A nanobody against a HigA family antitoxin

The surface that the nanobody covered on its target, a HigA family addiction module antitoxin from Actinomycetes, was built from helices and neighboring loops, including the stretch at the amino terminus. It mixed aliphatic and aromatic side chains with several glutamates and an arginine.

The target sequence: MSDFAPIHPEEILATEFLAPLGINPYKLAQATHLDQTRIGQIIKGQRAVTATTALRLSRALGTSEMFWVNLQSRYDTEVAKESEHADLDSITPLVCAADEVAPTVKVSTKVARKPNLLRHK

The starting nanobody: QVQLVESGGGLVQAGGSLRLSCAASGIDFEAYIMAWYRQDPGKQRALVARISLIGDTKYDDSVKGRFTISRDNAKNTVHLQMNSLKPEDTAVYYCNALDIVIRPHYWGQGTQVTVSS

Predicted complex (target, then binder):
């Protein structure tokens, strides 16, 4: 069975953006208005992508503004799912989503607001 | 649920053109490498064209100069403009999405392209 380890956002930055675009760390530091030390740490995977860094990367590289934050969050989530899979599967929800018999067409002229308690927070 | 829906296939005479479209849903589209594959009857799927997150493209040698892949991240679509079509381009064409974080491939159901001589 082959394993697919999640790819760290800094590796995605290097392989999908910097290398193909010919952008070295100095050029990236200038474009993002970040110092070279911080850029070097990010590229080496020694520093996580914070919200402010993510916004600067988005502007410099032309991605959507949430792209880099979402990559970091997704990476962290995938790593946690792999390491904690069995314990996570053992969790019993405190809130059940099903609170009525299978949905039927409601013929009501009043629109009831959905209870906020139908979703976990 | 990831869904890729192809459209734009059909019957065309040799030398003609078709434009394939693929609409994606259920994914963060800009975080996916997109591609078109094709499958001849009785053969395995083969890469036709690929487009990276930044728009870099790669083509099979048999279609270079005739086919153009493009993507529109605002509309979650990828396209394949197919010009100067030949009978050997006849195949089922599949949209493909590769997740750059965990790297599974997702596939559409395919659209038939038939090029008559």
């Amino acid at each position: 069975m082959s394993d697919f380890a999640p790819i760290h956002p800094e590796e995605i930055l290097a392989t999908e953006f910097l290398a193909p675009l010919g952008i070295n760390p100095y050029k990236l530091a200038q474009a993002t208005h970040l110092d070279q030390t911080r850029i070097g740490q990010i590229i080496k995977g020694q520093r996580a992508v914070t919200a402010t860094t993510a916004l600067r990367l988005s502007r410099a590289l032309g991605t959507s503004e949430m792209f880099w934050v979402n990559l970091q969050s997704r990476y962290d989530t995938e790593v946690a799912k792999e390491s904690e899979h069995a314990d996570l599967d053992s969790i019993t929800p405190l809130v059940c989503a099903a609170d009525e018999v299978a949905p039927t067409v409601k013929v009501s002229t009043k629109v009831a607001r959905k209870p906020n308690l139908l979703r976990h927070k | 649920q990831v869904q890729l829906v192809e459209s734009g296939g059909g019957l065309v005479q040799a030398g003609g053109s078709l434009r394939l479209s693929c609409a994606a849903s259920g994914i963060d589209f800009e975080a996916y490498i997109m591609a078109w594959y094709r499958q001849d009857p009785g053969k395995q799927r083969a890469l036709v064209a690929r487009i990276s997150l930044i728009g870099d493209t790669k083509y099979d040698d048999s279609v270079k100069g005739r086919f153009t892949i493009s993507r529109d991240n605002a509309k979650n679509t990828v396209h394949l403009q197919m010009n100067s079509l030949k009978p050997e381009d006849t195949a089922v064409y599949y949209c493909n999405a590769l997740d750059i974080v965990i790297r599974p491939h997702y596939w559409g159901q395919g659209t038939q392209v038939t090029v008559s001589s």

All three binding loops of the nanobody took part. CDR1 lay against target Ser64 and Phe67, CDR2 covered the helical patch around target Phe17, and CDR3 reached from target Ile7 to Arg74 and Glu78. At each step a script made mutations in the parent, meaning the best nanobody so far. Every structure and every verdict on binding was a prediction from a modeled interface, not a measurement.

The first step put arginine in place of Ile54 in CDR2 and methionine in place of Ile100 in CDR3. Ile54 had rested on target Phe17, Pro20 and Leu21, and Ile100 on target Ile12. Computed binding went down sharply, and the variant could not be placed reliably on the target. A charge on a nonpolar patch may have been costly, but either mutation could have been responsible.

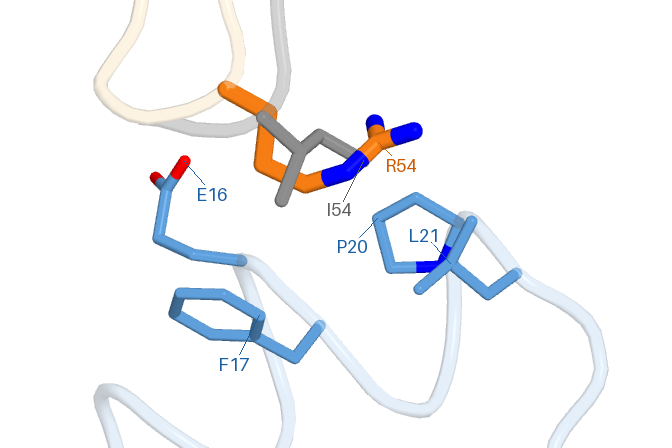
Arginine (orange) in place of Ile54 (gray), with target Glu16, Phe17, Pro20 and Leu21 (blue). Dashes in these pictures mark polar contacts in a single prediction; only those that persist from model to model count as bonds in the text.

The second step introduced asparagine in place of Asp99 and leucine in place of Ile102, both in CDR3. The aspartate had formed a salt bridge with target Arg74, and the isoleucine had leaned on target Glu78. The variant ranked far lower and had no dependable pose. Asparagine keeps the shape of aspartate without its charge, so loss of the ion pair was a plausible cause.

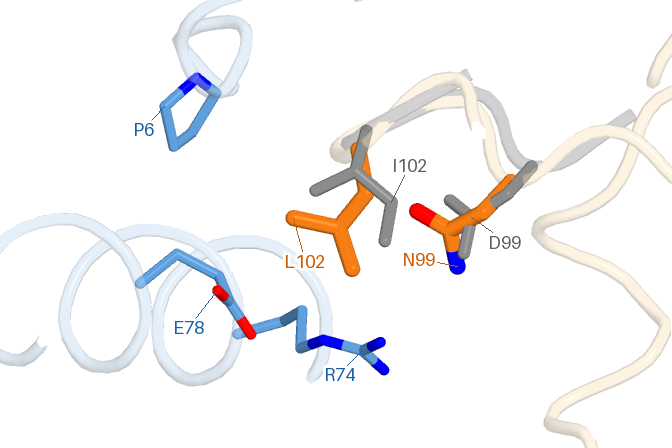
Leucine in place of Ile102 and asparagine in place of Asp99, with target Pro6, Arg74 and Glu78.

Next came histidine in place of Tyr32, a CDR1 residue that grazed target Arg74, and asparagine in place of Ile54 on the target's Phe17 patch. Computed binding was essentially unchanged, and the parent was kept. Asn54 still met target Phe17 and Leu21 and hydrogen-bonded to the backbone of target Glu16, a residue that binder Ile100 now also touched. These gains may have offset the lost contact with target Pro20.

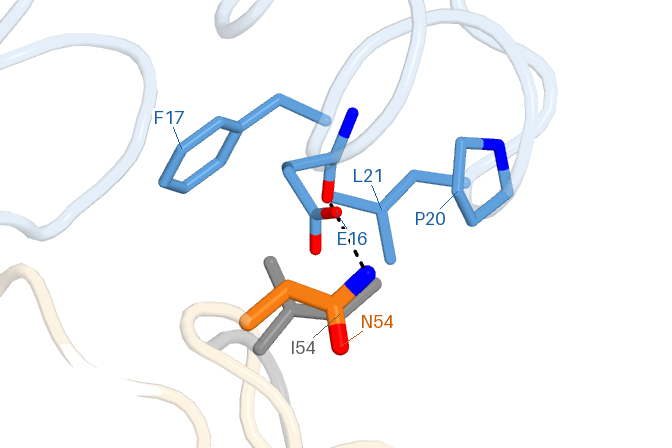
Asparagine in place of Ile54, with target Glu16, Phe17, Pro20 and Leu21.

In CDR1, the fourth step set isoleucine in place of Glu30 and lysine in place of Ile33. Glu30 had lain against target Ser64 and Phe67, hydrogen-bonding to the serine's side chain and backbone, while Ile33 had only brushed target Glu16. The pair was predicted to weaken binding. Lys33 gained a salt bridge to that glutamate, but Ile30 kept only the phenylalanine contact. The new ion pair apparently did not repay the lost hydrogen bonds.

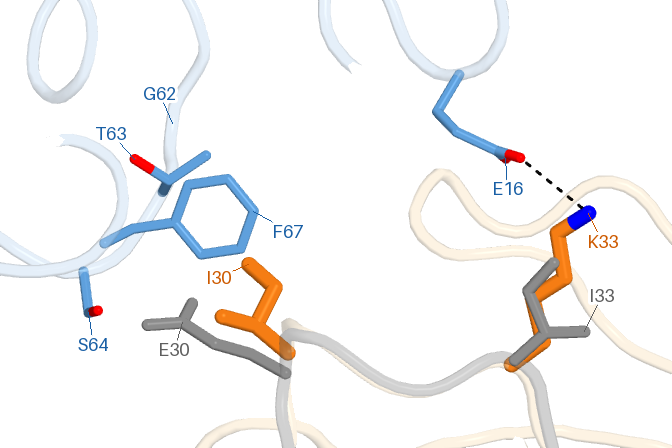
Isoleucine in place of Glu30 and lysine in place of Ile33, with target Glu16, Ser64 and Phe67.

Arginine in place of Ile54 was then paired with leucine in place of Ile102, altering the residues on the target's Phe17 patch and Glu78, respectively. The result was a poorer predicted binder. Leu102 preserved the glutamate contact. Arg54 lay along target Phe17 and Leu21 and hydrogen-bonded to the backbone of target Leu61, but left Pro20, which suggested a less complete fit to the patch.

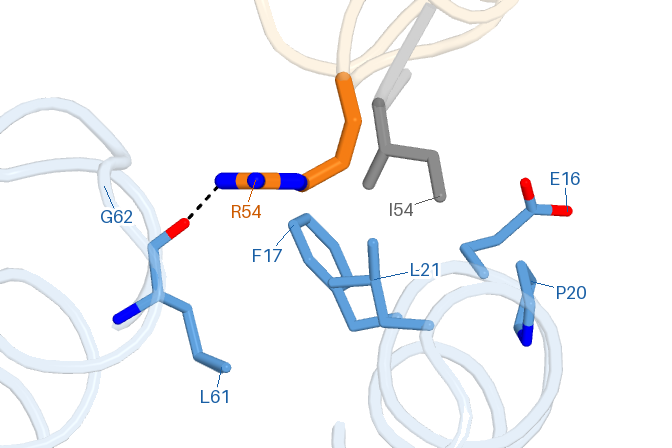
Arginine in place of Ile54, with target Phe17, Pro20, Leu21 and Leu61.

The sixth step tried isoleucine in place of Ala31, a CDR1 residue at the edge of target Phe67, and phenylalanine in place of Ile54, which covered target Phe17, Pro20 and Leu21. This was computed to be highly unfavorable. No trustworthy pose emerged, so crowding by the larger side chains remained a conjecture.

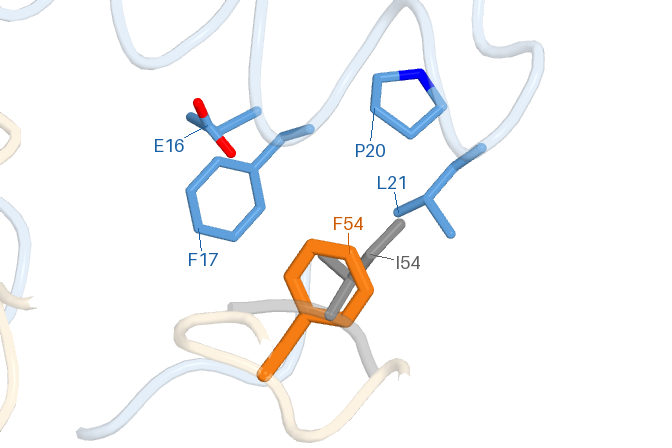
Phenylalanine in place of Ile54, with target Glu16, Phe17, Pro20 and Leu21.

A single mutation followed on the same target patch, leucine in place of Ile54. The variant ranked lower, and its position on the target was uncertain. Since the two side chains are nonpolar isomers, the result implied that shape mattered here as well as hydrophobicity.

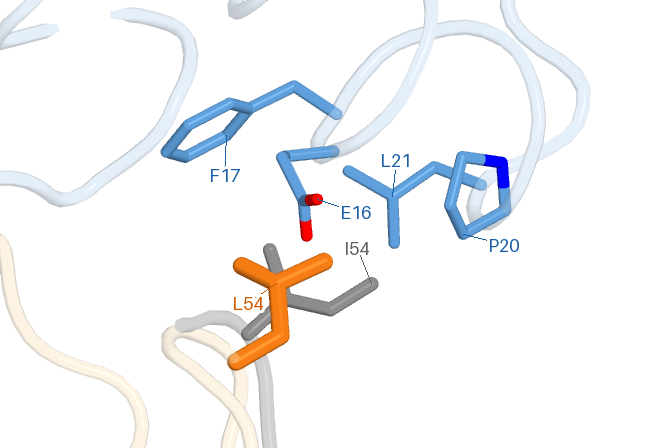
Leucine in place of Ile54, with target Glu16, Phe17, Pro20 and Leu21.

The eighth step put leucine in place of both Val101 and Ile102 in CDR3. Val101 had touched target Leu71 and Arg74 and shared a backbone hydrogen bond with target Ile7, and Ile102 had met target Glu78. Computed binding went up, and this design became the parent. Leu101 kept the valine's interactions and added target Pro6 and Tyr75, while Leu102 touched target Pro6 as well as Glu78. The longer side chain at 101 probably filled more of the space between the target's amino-terminal loop and helix, although neither mutation was tested alone.

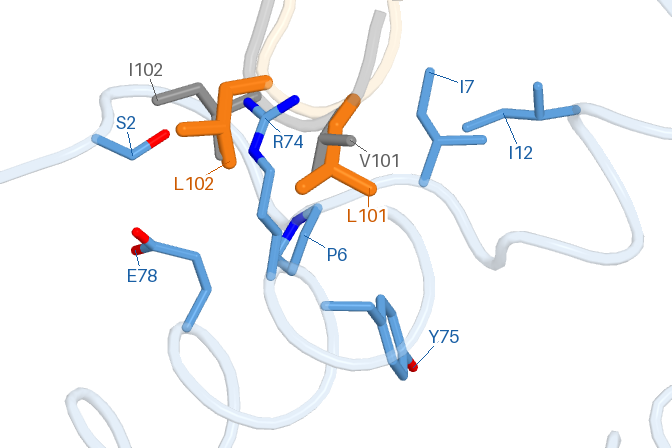
Leucine in place of both Val101 and Ile102, with target Pro6, Ile7, Arg74, Tyr75 and Glu78.

CDR2 then received phenylalanine in place of Leu53 and alanine in place of Ile54. Leu53 had contacted target Phe17 and Phe67, and Ile54 the adjoining nonpolar patch. The variant was a much poorer predicted binder, with no reliable placement. Enlarging one side chain while shrinking its neighbor may have spoiled the loop's fit.

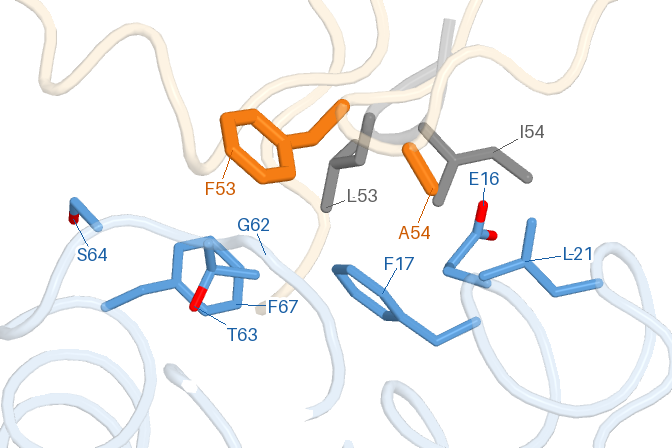
Alanine in place of Ile54 and phenylalanine in place of Leu53, with target Phe17, Leu21 and Phe67.

The tenth step combined arginine in place of Gly55, a CDR2 residue with no lasting target contact, and valine in place of Ile100, which sat on target Ile12. The pair was predicted to strengthen binding, and both mutations were carried forward. Val100 touched target Ile12 and Glu16, binder Leu101 also reached that isoleucine, and Arg55 found no stable partner. The smaller valine may have let CDR3 settle closer, though an indirect contribution from the arginine was also possible.

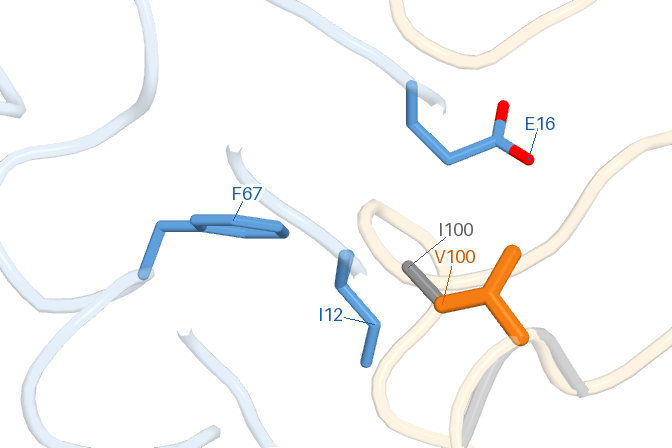
Valine in place of Ile100, with target Ile12, Glu16 and Phe67.

Alanine in place of Leu101 came next, with proline in place of Arg103. The leucine side chain had nestled among target Ile12, Leu71, Arg74 and Tyr75, and the arginine had lain against target Ile7. Computed binding fell steeply. The nanobody shifted, Ala101 retained only the backbone hydrogen bond, Pro103 made no persistent contact, and binder Glu30 lost a contact with target Thr63. The backbone bond seemed insufficient without side-chain packing around it.

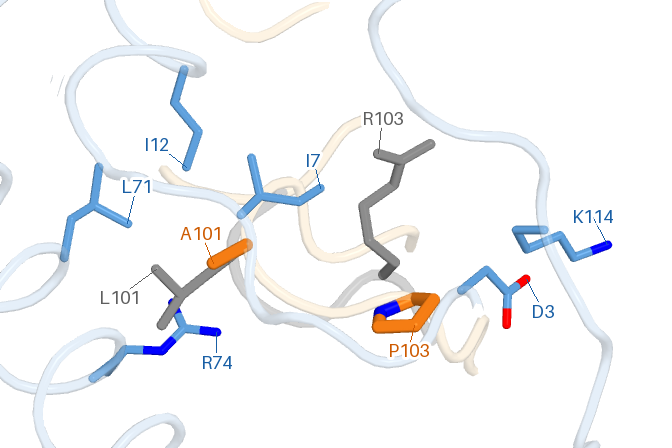
Alanine in place of Leu101 and proline in place of Arg103, with the parent laid onto the new pose beside target Ile7, Ile12, Leu71 and Arg74.

The twelfth step brought lysine in place of Ala31 and, in CDR2, leucine in place of Asp56. The alanine had skimmed target Phe67, Leu71 and Arg74, and the aspartate target Pro20. The design ranked far below the parent. Lys31 contacted target Phe67, Asn70 and Leu71 and hydrogen-bonded to the phenylalanine's backbone, and Leu56 settled on target Pro20. However, binder Glu30 lost its packing against target Thr63 and Ser64, and binder Val100 left target Glu16. Added bulk may have made new contacts at the expense of more useful ones.

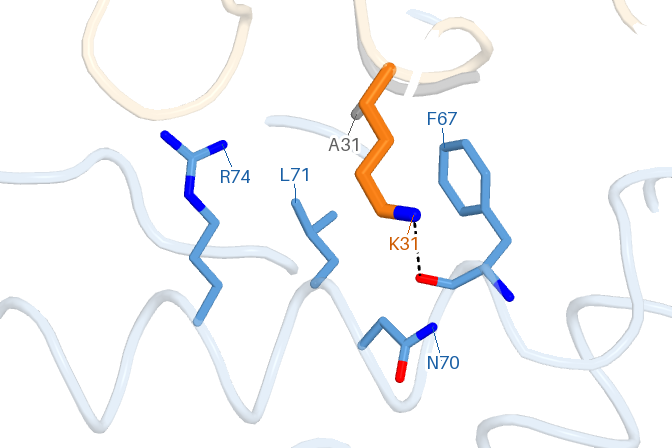
Lysine in place of Ala31, with target Phe67, Asn70, Leu71 and Arg74.

Phenylalanine in place of Leu53, which bridged target Phe17 and Phe67, was then combined with leucine in place of Arg103, the neighbor of target Ile7. The mutations were computed to be strongly unfavorable. Both new residues kept the old partners, and target Glu16 gained contacts with binder Phe53 and Ile33 and a salt bridge with binder Arg50. Binder Val100 lost that glutamate and binder Glu30 lost target Thr63, but the contacts did not readily explain so large a decline.

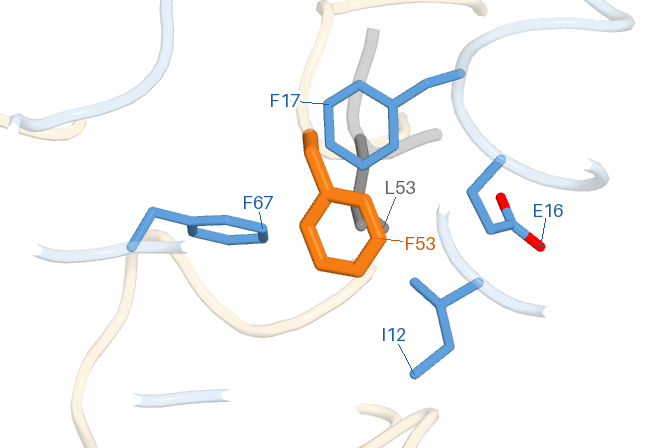
Phenylalanine in place of Leu53, with target Ile12, Glu16, Phe17 and Phe67.

The fourteenth step used aspartate in place of Tyr32, at the fringe of target Arg74, and proline in place of Ile54, on the target's Phe17 patch. Computed binding dropped a long way, and no pose could be assigned with confidence. Proline restricts the backbone and might have distorted CDR2, but its effect could not be separated from that of the new charge.

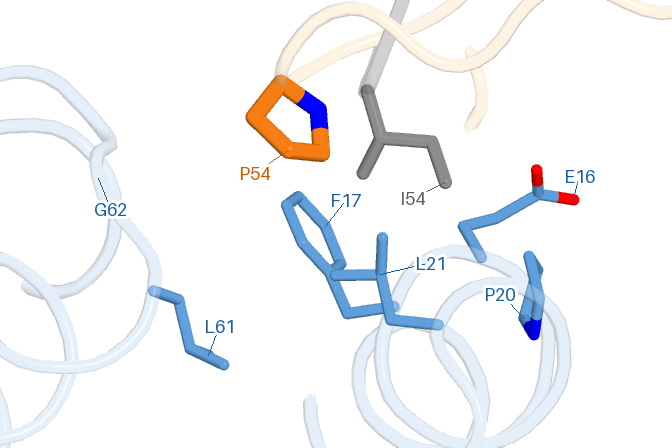
Proline in place of Ile54, with target Glu16, Phe17, Pro20 and Leu21.

Threonine in place of Ile54 and serine in place of Leu101 followed. The isoleucine had covered target Phe17, Pro20 and Leu21, and the leucine had engaged target Ile7, Ile12, Leu71, Arg74 and Tyr75. Together the mutations were predicted to weaken binding greatly. Thr54 lost the proline contact, Ser101 made only glancing contacts without the backbone hydrogen bond, and binder Glu30 left target Thr63. A small polar side chain was probably ill suited to the largely nonpolar site around position 101.

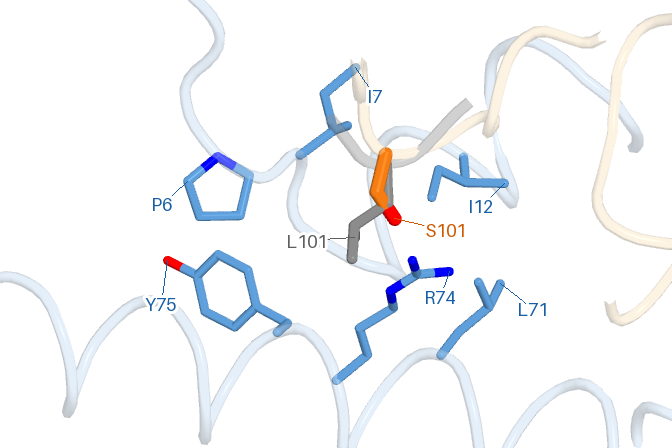
Serine in place of Leu101, with target Pro6, Ile7, Ile12, Leu71, Arg74 and Tyr75.

The sixteenth step put arginine in place of Pro104, a CDR3 residue without consistent contact with the target. The mutation was computed to be favorable and joined the parent. Arg104 merely brushed target Met1, too little to explain the gain. A freer backbone or a longer-range electrostatic effect may have contributed.

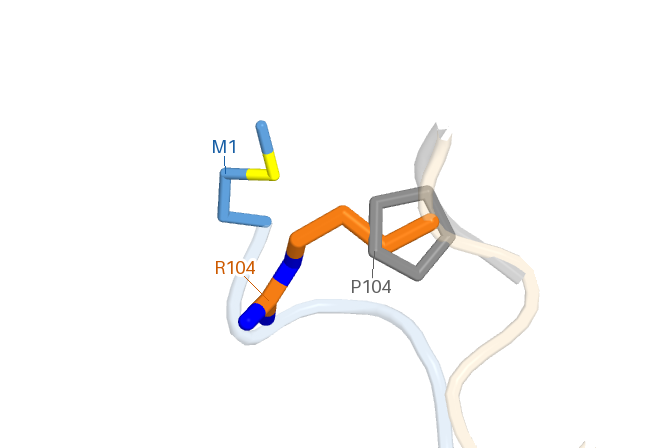
Arginine in place of Pro104, with target Met1.

Then came threonine in place of Val100, which rested on target Ile12, and proline in place of Leu101, which lay among target Pro6, Ile12, Leu71, Arg74 and Tyr75. This variant ranked much lower. Thr100 only grazed the target, and Pro101 kept just target Leu71 and the backbone bond to target Ile7. Binder Leu53 also exchanged target Phe67 for Glu16. Loss of nonpolar packing by CDR3 was again the likely cause.

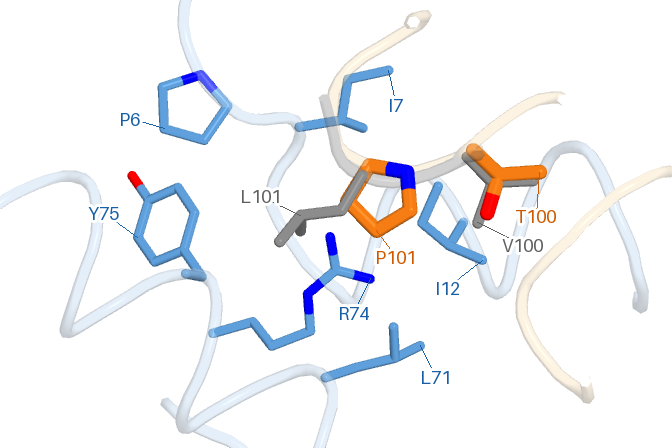
Proline in place of Leu101 and threonine in place of Val100, with target Pro6, Ile7, Ile12, Leu71 and Tyr75.

The eighteenth step set glycine in place of Glu30 and asparagine in place of Asp99. The glutamate had hydrogen-bonded to target Ser64 and touched target Thr63 and Phe67, and the aspartate had paired with target Arg74. The result was a far poorer predicted binder. Both polar interactions vanished and the nanobody moved, its Arg103 gaining a hydrogen bond to the backbone of target Ala5 and its Leu102 leaving target Pro6. The acidic residues had probably helped to fix its orientation.

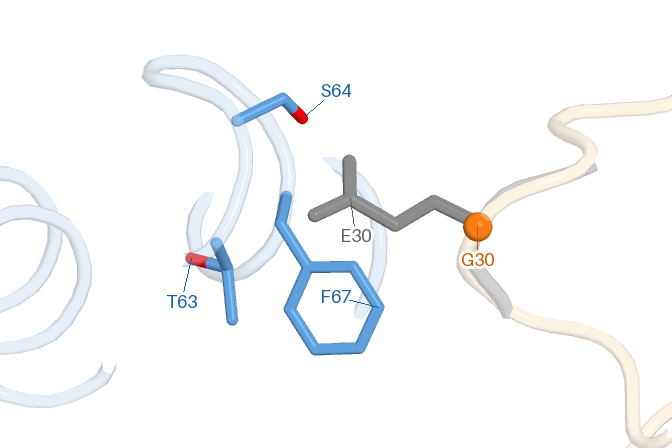
Glycine in place of Glu30, with target Thr63, Ser64 and Phe67.

The nineteenth step made one mutation, glutamine in place of Asp99, the salt-bridge partner of target Arg74. Computed binding went down. Gln99 held no regular contact with the target, and the nanobody changed position. This isolated mutation supported the inference that a short, negatively charged side chain suited the site.

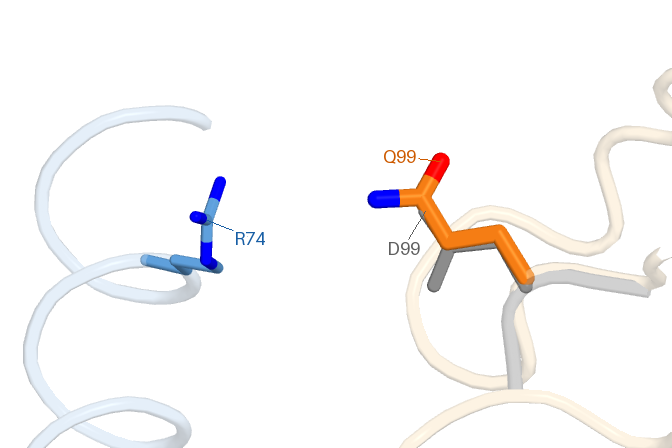
Glutamine in place of Asp99, with target Arg74.

The best design was the one made in the sixteenth step, carrying the new residues Arg55, Val100, Leu101, Leu102 and Arg104. It ranked far higher than the starting nanobody, and its interface was predicted with confidence.

Its sequence: QVQLVESGGGLVQAGGSLRLSCAASGIDFEAYIMAWYRQDPGKQRALVARISLIRDTKYDDSVKGRFTISRDNAKNTVHLQMNSLKPEDTAVYYCNALDVLLRRHYWGQGTQVTVSS

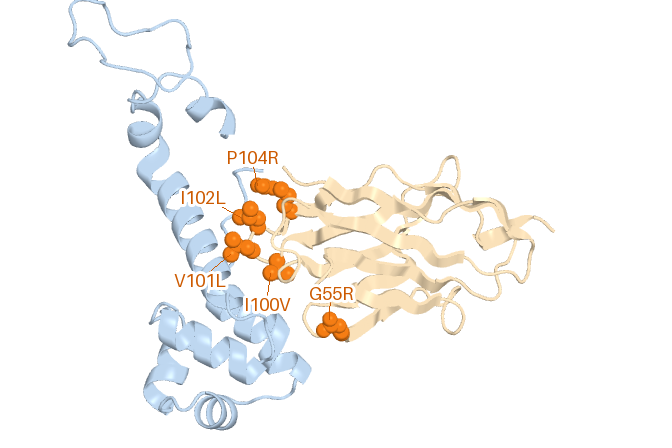
The whole final complex, with the target pale blue, the nanobody pale orange and the side chains that differ from the start as orange spheres.

The predictions favored a binder with a closely fitted nonpolar center and polar anchors beside it. In CDR3, that meant leucine at 101, lying among target Pro6, Ile12, Leu71, Arg74 and Tyr75 with its backbone bonded to target Ile7. It was flanked by aliphatic residues, valine at 100 on target Ile12 and leucine at 102 on target Pro6 and Glu78, while binder Arg103 covered target Ile7. In CDR2, Leu53 and Ile54 suited the surface around target Phe17, although asparagine at 54 was tolerated in one pairing. The anchors were the binder's acidic Glu30, facing target Ser64, and Asp99, facing target Arg74. Arginine was preferred to proline at binder position 104, for reasons the contacts left open.

The predictions disfavored designs that removed either acidic anchor, put alanine, serine or proline at binder position 101, or added bulk at 31 or 53, though most of that evidence came from paired mutations. Even an isomer at 54 lowered computed binding, and a new salt bridge or hydrogen bond did not raise it when established contacts were lost in exchange.